Side-chain edits in a nanobody against a bacterial beta-ketoacyl-ACP reductase

The surface this nanobody covers is made of several loops and a neighbouring stretch of helix, with nonpolar side chains set among polar and charged ones. It belongs to a bacterial beta-ketoacyl-ACP reductase, an enzyme of fatty acid synthesis. All structures and outcomes described here are computed predictions, and none comes from an experiment.

Target sequence: MEPTGVLKVAVVTGGSRGIGRACAEALAAGGWNVAIGYRSSDTDAKEALAAIESAGGSGTIVRLDTLDESSVKQAFEEVTATLGPVTGLVNNAGFSQDGLLLKYPMATYDRIMNTNVRGAFLASQAAMRGMLRARWGRIVNMSSAVALRGNAGQTAYAASKTALVGFTKSLAREIGGKGITVNAICPGLVDTDMTSHLTEPARAVYVEQTPLGRTARLEEVAVVVRFLMSEEASYVNGAIIPVDGGLTA

Starting nanobody: QVQLQESGGGLVQPGGSLRLSCAASGFTLDDYETSWVRQAPGEGREWVSAIFIGGAHIYYADSVKGRFTIARDNVKNTLYLLMDSLKSDDTAVYYCARASLVGEYYDGKIIWGQGTQVTVSS

A model of the two together, with the target as the first chain:
Amino acid sequence: MEPTGVLKVAVVTGGSRGIGRACAEALAAGGWNVAIGYRSSDTDAKEALAAIESAGGSGTIVRLDTLDESSVKQAFEEVTATLGPVTGLVNNAGFSQDGLLLKYPMATYDRIMNTNVRGAFLASQAAMRGMLRARWGRIVNMSSAVALRGNAGQTAYAASKTALVGFTKSLAREIGGKGITVNAICPGLVDTDMTSHLTEPARAVYVEQTPLGRTARLEEVAVVVRFLMSEEASYVNGAIIPVDGGLTA
Amino acid sequence: QVQLQESGGGLVQPGGSLRLSCAASGFTLDDYETSWVRQAPGEGREWVSAIFIGGAHIYYADSVKGRFTIARDNVKNTLYLLMDSLKSDDTAVYYCARASLVGEYYDGKIIWGQGTQVTVSS
Repeated sequence: MEPTGVLKVAVVTGGSRGIGRACAEALAAGGWNVAIGYRSSDTDAKEALAAIESAGGSGTIVRLDTLDESSVKQAFEEVTATLGPVTGLVNNAGFSQDGLLLKYPMATYDRIMNTNVRGAFLASQAAMRGMLRARWGRIVNMSSAVALRGNAGQTAYAASKTALVGFTKSLAREIGGKGITVNAICPGLVDTDMTSHLTEPARAVYVEQTPLGRTARLEEVAVVVRFLMSEEASYVNGAIIPVDGGLTA
Repeated sequence: QVQLQESGGGLVQPGGSLRLSCAASGFTLDDYETSWVRQAPGEGREWVSAIFIGGAHIYYADSVKGRFTIARDNVKNTLYLLMDSLKSDDTAVYYCARASLVGEYYDGKIIWGQGTQVTVSS
């Protein structure tokens, strides 16, 4: 049963570039009003919004720093005031810094956990108010193939993305009775600004390990997120879905 | 100051062997992807071999597979390339390089050494 009066307002954290921007664009094309969350640079967020609007979609930009609890609260208040109650959330904001465990800086570890895990908790808390009132909602957590297989030099990042697996499953069980689904996707190597500087050896290793024999395009990940956010995904709940070309199979 | 210094190049006969060394200062090799890259005059750069962070994986280009061996001495903080069965096509300036994983807050820049000439006489 589709709730009468459900407003299709989605927040995408880390939505100004990369996978987050592709998700924002895909959701807007799917009829969502999209709030593009950005941490520091509104230039990229404005460009993402302009692309959405030029394609016939609608949305807004909002400053949303997952390291700052008051920023998250204020961002959701602003989105609610501007677009209406939030019923969709993509937890995409993330931070990574490679290093071997033995001498890994604990300040960097803390930043990764606070951005990737605590930030998702805070955003989900803020989003749930509108979802509970609508008795309908969609939460998609951006995990990683690294959560499923690991990667040398990425212990902190992998831990943070693995934490989202447990968070997804527990929250799905907690609020599924309220008509809210919670799922995670685990992308493999995706063509983004982050990966444009990979050396030929690094890219070759990923391609060799991936059965599809290539990296993913941004839109290939974003369309899965759009599906999980849709009405049609109503029975997909608590799922951990690799989108990795077979990398973790 | 981050620096890479190659040595061990020279003139060698076809079928011969040579060992290149790359001494690193200002950083620990094991913490990074480190590579040997070669360039003949007027040609583009070719990644020859790489060792990934912590020694997790080793890469060889098809053109050198089975003939070249990359190794790292973490005590001396030195990267090596042992080159066997050398061919005239292996003639190039050989550089060692350091790369790191690119992230939204990482620079992603590659640090290069000065290069050492390898010439295989035909």

Residues are numbered sequentially along each chain, without an antibody numbering scheme. In the starting model, binder W47 in the framework and A50, F52, H57 and Y59 in CDR2 cover the target helix around P201 and V205. Binder E33 in CDR1 hydrogen bonds to target T199, and binder I53 rests against target G99, L100 and G153. CDR3 lies along the target loop from F95 to D98, and its E104 forms a salt bridge with target R39. Each mutant is made from the running best and compared with it, beginning with this design.

1. What happens to affinity for the target when I53H is introduced into the binder's CDR2? Prediction: Affinity holds steady. Isoleucine lies against target G99, L100 and G153, whereas histidine meets target A152 in a shifted pose. Binder D31 now reaches target L100, which may make up for the contacts given up. The starting design remains the running best.

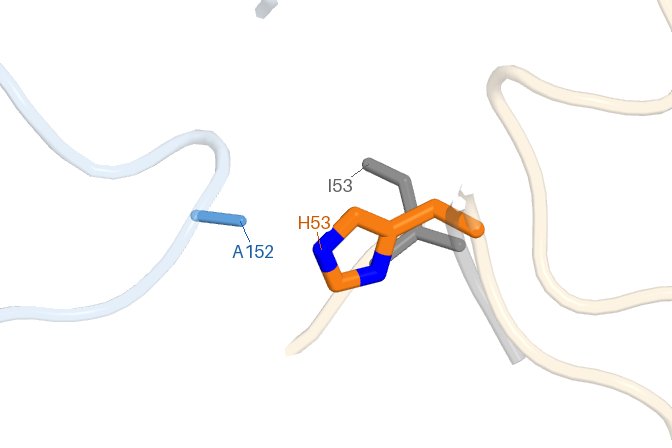
I53H beside target A152, with the old binder laid onto the new pose, the old side chain in gray, the new one in orange and target residues in blue. These views use one predicted model apiece and draw its polar contacts as dashes; the discussion ignores those that don't recur across predictions.

2. If G103S goes into CDR3, is the complex more or less stable? Prediction: About equally stable. Glycine has no lasting contact here, and serine only grazes target S96 and L189. The pose moves, adding a hydrogen bond from the backbone of binder L101 to target D98 and bringing binder Y105 against target G94. These contacts yield no clear advantage, and the edit is not kept.

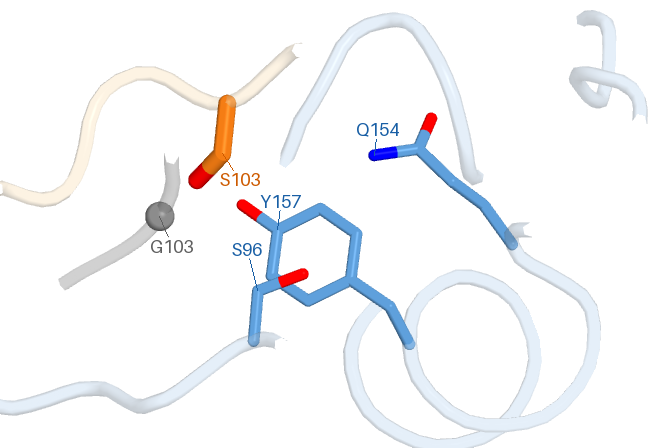
G103S with target S96, Q154 and Y157, the old binder laid onto the new pose.

3. Could G54S in CDR2 boost binding to the target? Prediction: No, it likely reduces binding. Glycine lightly brushes target L100, while the serine mutant cannot be placed on the target with confidence, leaving no new contacts to interpret. The loop may need glycine's small size or backbone freedom. G54 stays.

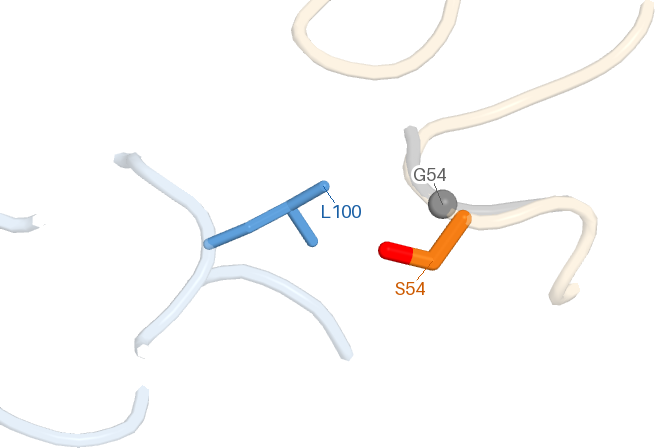
G54S near target L100, the mutant laid onto the earlier design's pose.

4. Weaker or stronger: the binder with V102F in CDR3? Prediction: Neither. Valine sits against target M194 and H197. Phenylalanine instead meets target Q154 and L189, and its backbone hydrogen bonds to target D98. One set of contacts seems to replace another of similar worth, so the running best keeps valine.

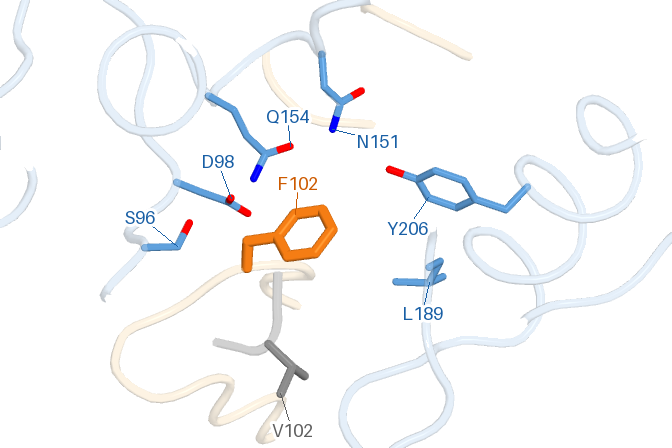
V102F among target residues including D98, Q154 and L189, the old binder laid onto the new pose.

5. What happens to affinity when G108V is introduced into CDR3? Prediction: Affinity rises. Glycine hardly reaches target H197, but valine supplies a branched nonpolar side chain that settles against both H197 and L198. The pose shifts, and binder L101 and G103 form main-chain hydrogen bonds with the backbone of target D98 and S96, respectively. Binder E104 also presses against target R39, while binder Y105 leaves target F95. Both the local packing and the backbone pairing plausibly contribute. This mutant becomes the running best.

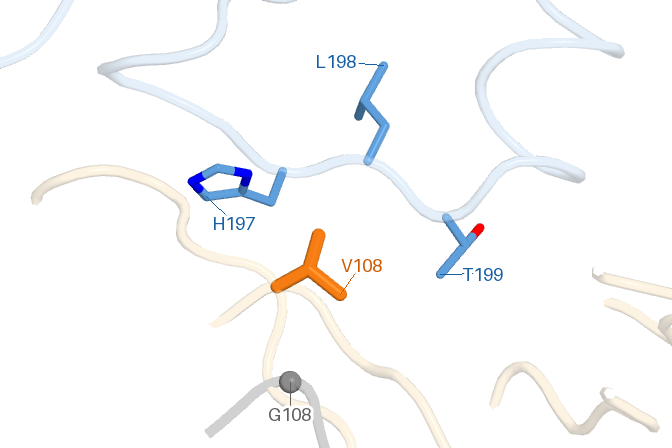
G108V with target H197, L198 and T199.

6. If E104D goes into CDR3, is the complex more or less stable? Prediction: About equally stable. In the running best, glutamate forms salt bridges with target R39 and R111 and also lies along R39. The shorter aspartate loses that packing but keeps the bridges, suggesting that charge matters more than reach. E104 is retained.

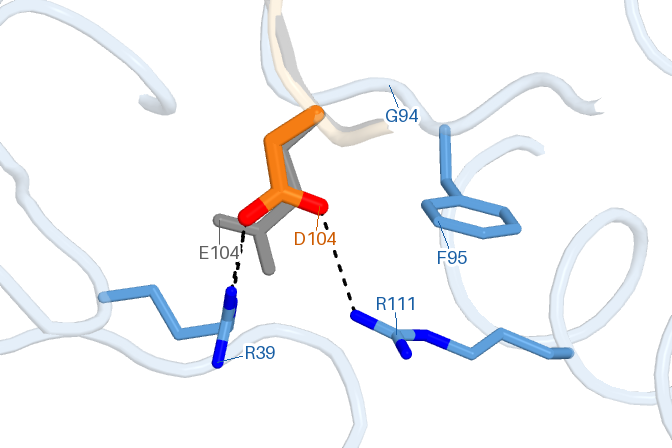
E104D with target R39, G94, F95 and R111.

7. Could H57R in CDR2 tighten the binder's hold on the target? Prediction: No, binding likely stays level. Arginine leans on target V205 as histidine does, and a nonpolar valine offers its positive charge no partner. A new hydrogen bond between binder D107 and target H197 makes no evident difference. The edit is set aside.

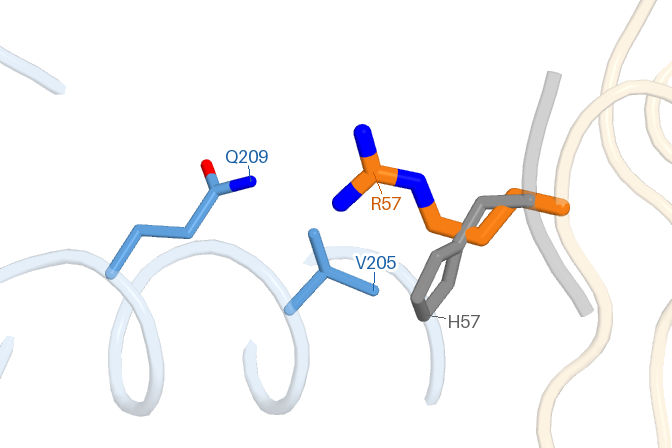
H57R with target V205 and Q209.

8. Weaker or stronger: the binder with I110V in CDR3? Prediction: Neither. Both isoleucine and valine lack any persistent contact with the target, so trimming a carbon here probably leaves the interface as it is. The running best is unchanged.

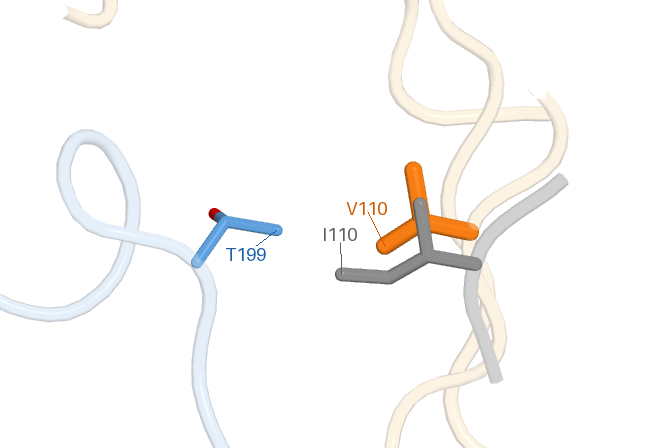
I110V shown with target T199.

9. How does affinity respond when F52Y is introduced into CDR2? Prediction: Affinity falls. Phenylalanine covers a nonpolar patch of the target helix formed by P201, A202 and V205, whereas tyrosine keeps no stable contact. The added hydroxyl may be too bulky for the site, or costly to bury without a hydrogen-bond partner. F52 stays.

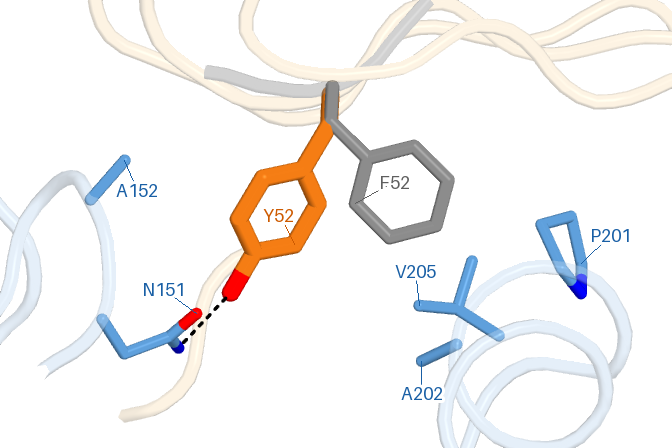
F52Y with target N151, A152, P201, A202 and V205.

10. With D30E in CDR1, is the complex more or less stable? Prediction: About equally stable. Aspartate only skims target L100, and the longer glutamate rests against it. Elsewhere, binder Y106 gains a hydrogen bond to target Y157 and loses its packing against target F95. The changes appear to balance, and the edit is not carried forward.

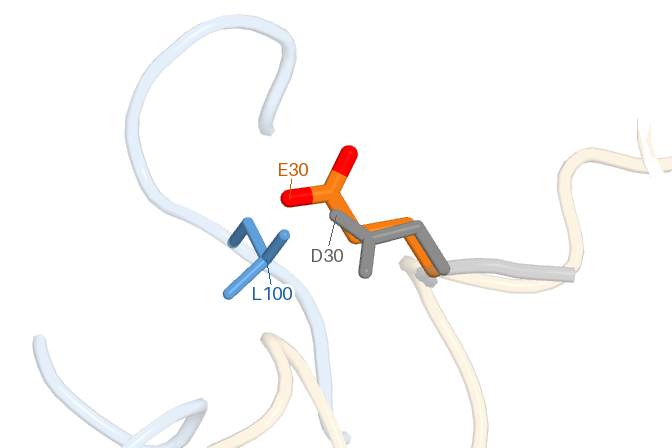
D30E beside target L100.

11. Could H57L in CDR2 boost binding? Prediction: No, binding likely stays level. Leucine makes only glancing contact with target V205, where histidine sits more closely. Since histidine, arginine and leucine all fare alike, this position seems to depend little on a particular side chain. Histidine remains.

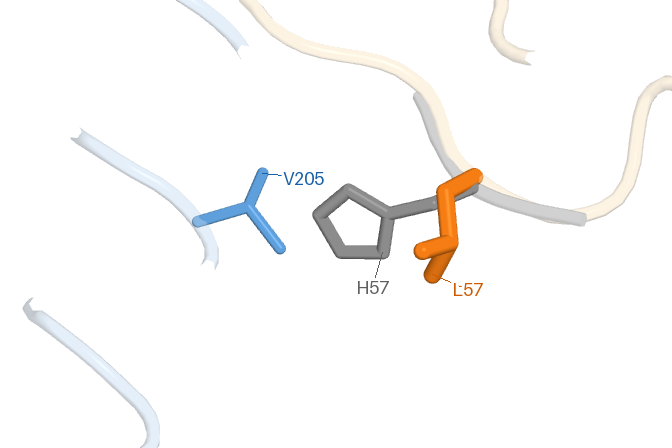
H57L beside target V205.

12. Weaker or stronger: the binder with G103W in CDR3? Prediction: Weaker. Tryptophan preserves glycine's main-chain hydrogen bond with target S96 and adds packing against that residue. However, binder Y106 loses its own contact with S96, and binder D107 loses a salt bridge to target R17. Serine is tolerated here in the starting design, so the likely trouble is a large ring displacing its neighbours. G103 stays.

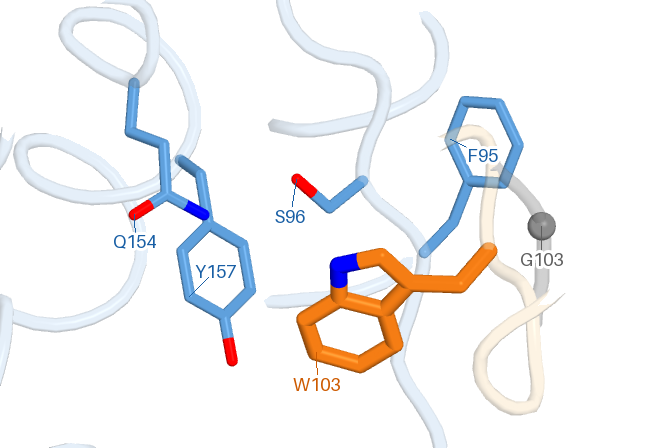
G103W with target F95, S96, Q154 and Y157.

13. What happens to affinity when Y59I is introduced into CDR2? Prediction: Affinity falls. Tyrosine lies against target P201 and A204. Isoleucine keeps these partners and adds target V205, but binder W47 loses touch with target T199. A flat ring may seat the helix better than a branched side chain does, even though the latter touches more residues. The running best keeps Y59.

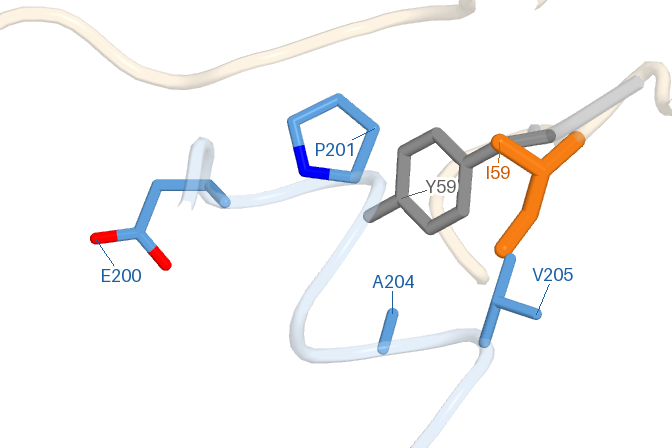
Y59I with target E200, P201, A204 and V205.

14. If V108M goes into CDR3, is the complex more or less stable? Prediction: About equally stable. Valine contacts target H197 and L198, while methionine moves along the same loop to L198 and T199. Together with the result for G108V, this suggests that the site rewards nonpolar bulk without demanding one exact shape. Valine is retained.

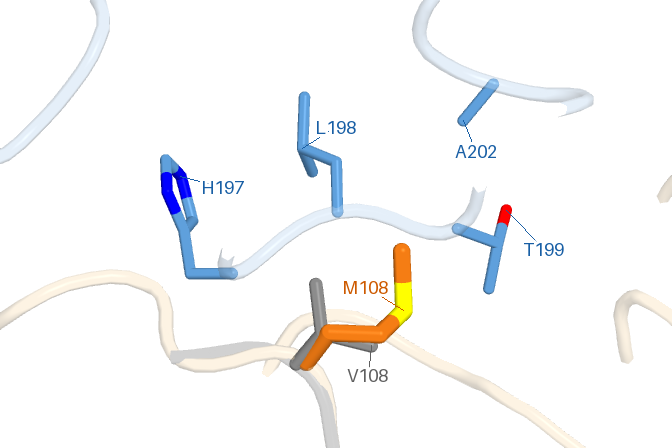
V108M with target H197, L198, T199 and A202.

15. Could D31L in CDR1 strengthen binding? Prediction: No, it likely reduces binding. Aspartate scarcely meets target L100, and leucine makes a fuller, nonpolar contact with it. Yet the main-chain hydrogen bond between binder L101 and target D98 disappears. The local gain may come at the price of CDR3's fit along that same target loop. D31 stays.

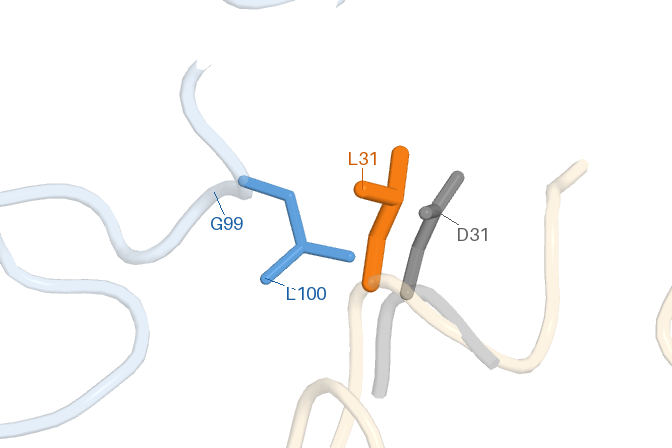
D31L with target G99 and L100.

16. Weaker or stronger: the binder with L101Y in CDR3? Prediction: Stronger. Leucine engages the target only through its main-chain hydrogen bond with D98. Tyrosine keeps that bond, lies against target D98 and L198, and hydrogen bonds to both the backbone and the side chain of target T199. A ring tipped with a hydroxyl seems well suited to spanning these two loops. Binder Y106 also trades its packing against target F95 and Y157 for packing against target D98 and hydrogen bonds to D98 and Q154. Binder E104 loses its salt bridge to target R111, but the gains apparently outweigh the losses. This mutant becomes the running best.

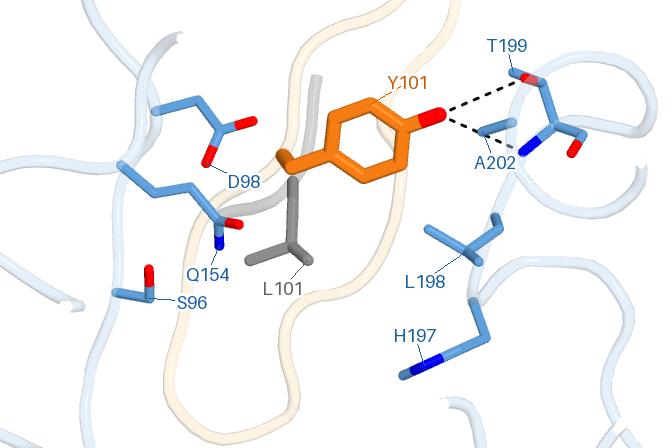
L101Y among target residues including D98, Q154, L198 and T199.

The best design overall carries G108V and L101Y. It is predicted to be far better than the starting nanobody, and its interface is modelled with confidence.

Final nanobody: QVQLQESGGGLVQPGGSLRLSCAASGFTLDDYETSWVRQAPGEGREWVSAIFIGGAHIYYADSVKGRFTIARDNVKNTLYLLMDSLKSDDTAVYYCARASYVGEYYDVKIIWGQGTQVTVSS

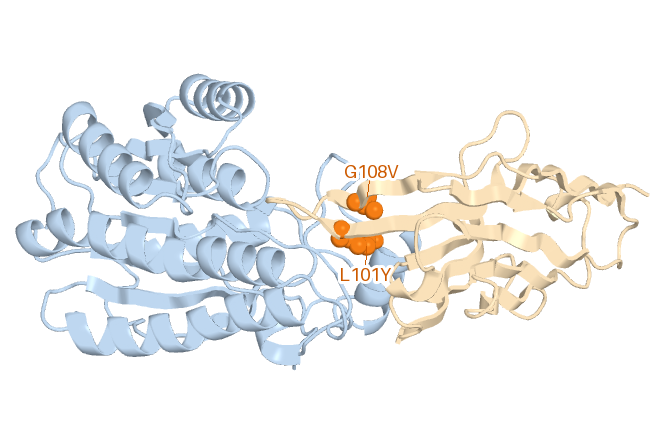
The whole final complex, with the target in pale blue, the binder in pale orange and the side chains that differ from the start as orange spheres.

What does this target want from a binder? On the target helix, the predictions favor aromatic cover from binder W47, F52 and Y59 around target P201, with binder E33 hydrogen bonding to target T199 nearby. Along the loops, they favor a CDR3 whose backbone pairs with target S96 and D98, a tyrosine at binder position 101 that reaches across to target T199, and a nonpolar side chain such as valine or methionine at binder position 108 against target L198. In the final model, binder Y106 adds hydrogen bonds to target D98 and Q154, and the binder's acidic E104 and D107 pair with target R39 and R17. Aspartate serves about as well at 104, and binder positions 30, 53, 57, 102 and 110 accept the replacements tried without clear gain.

The predictions disfavor a hydroxyl on binder F52, serine in place of G54, isoleucine in place of Y59, a bulky tryptophan at 103 and leucine at 31. Added contact at one position is most promising when the helix packing and the backbone pairing of CDR3 survive it.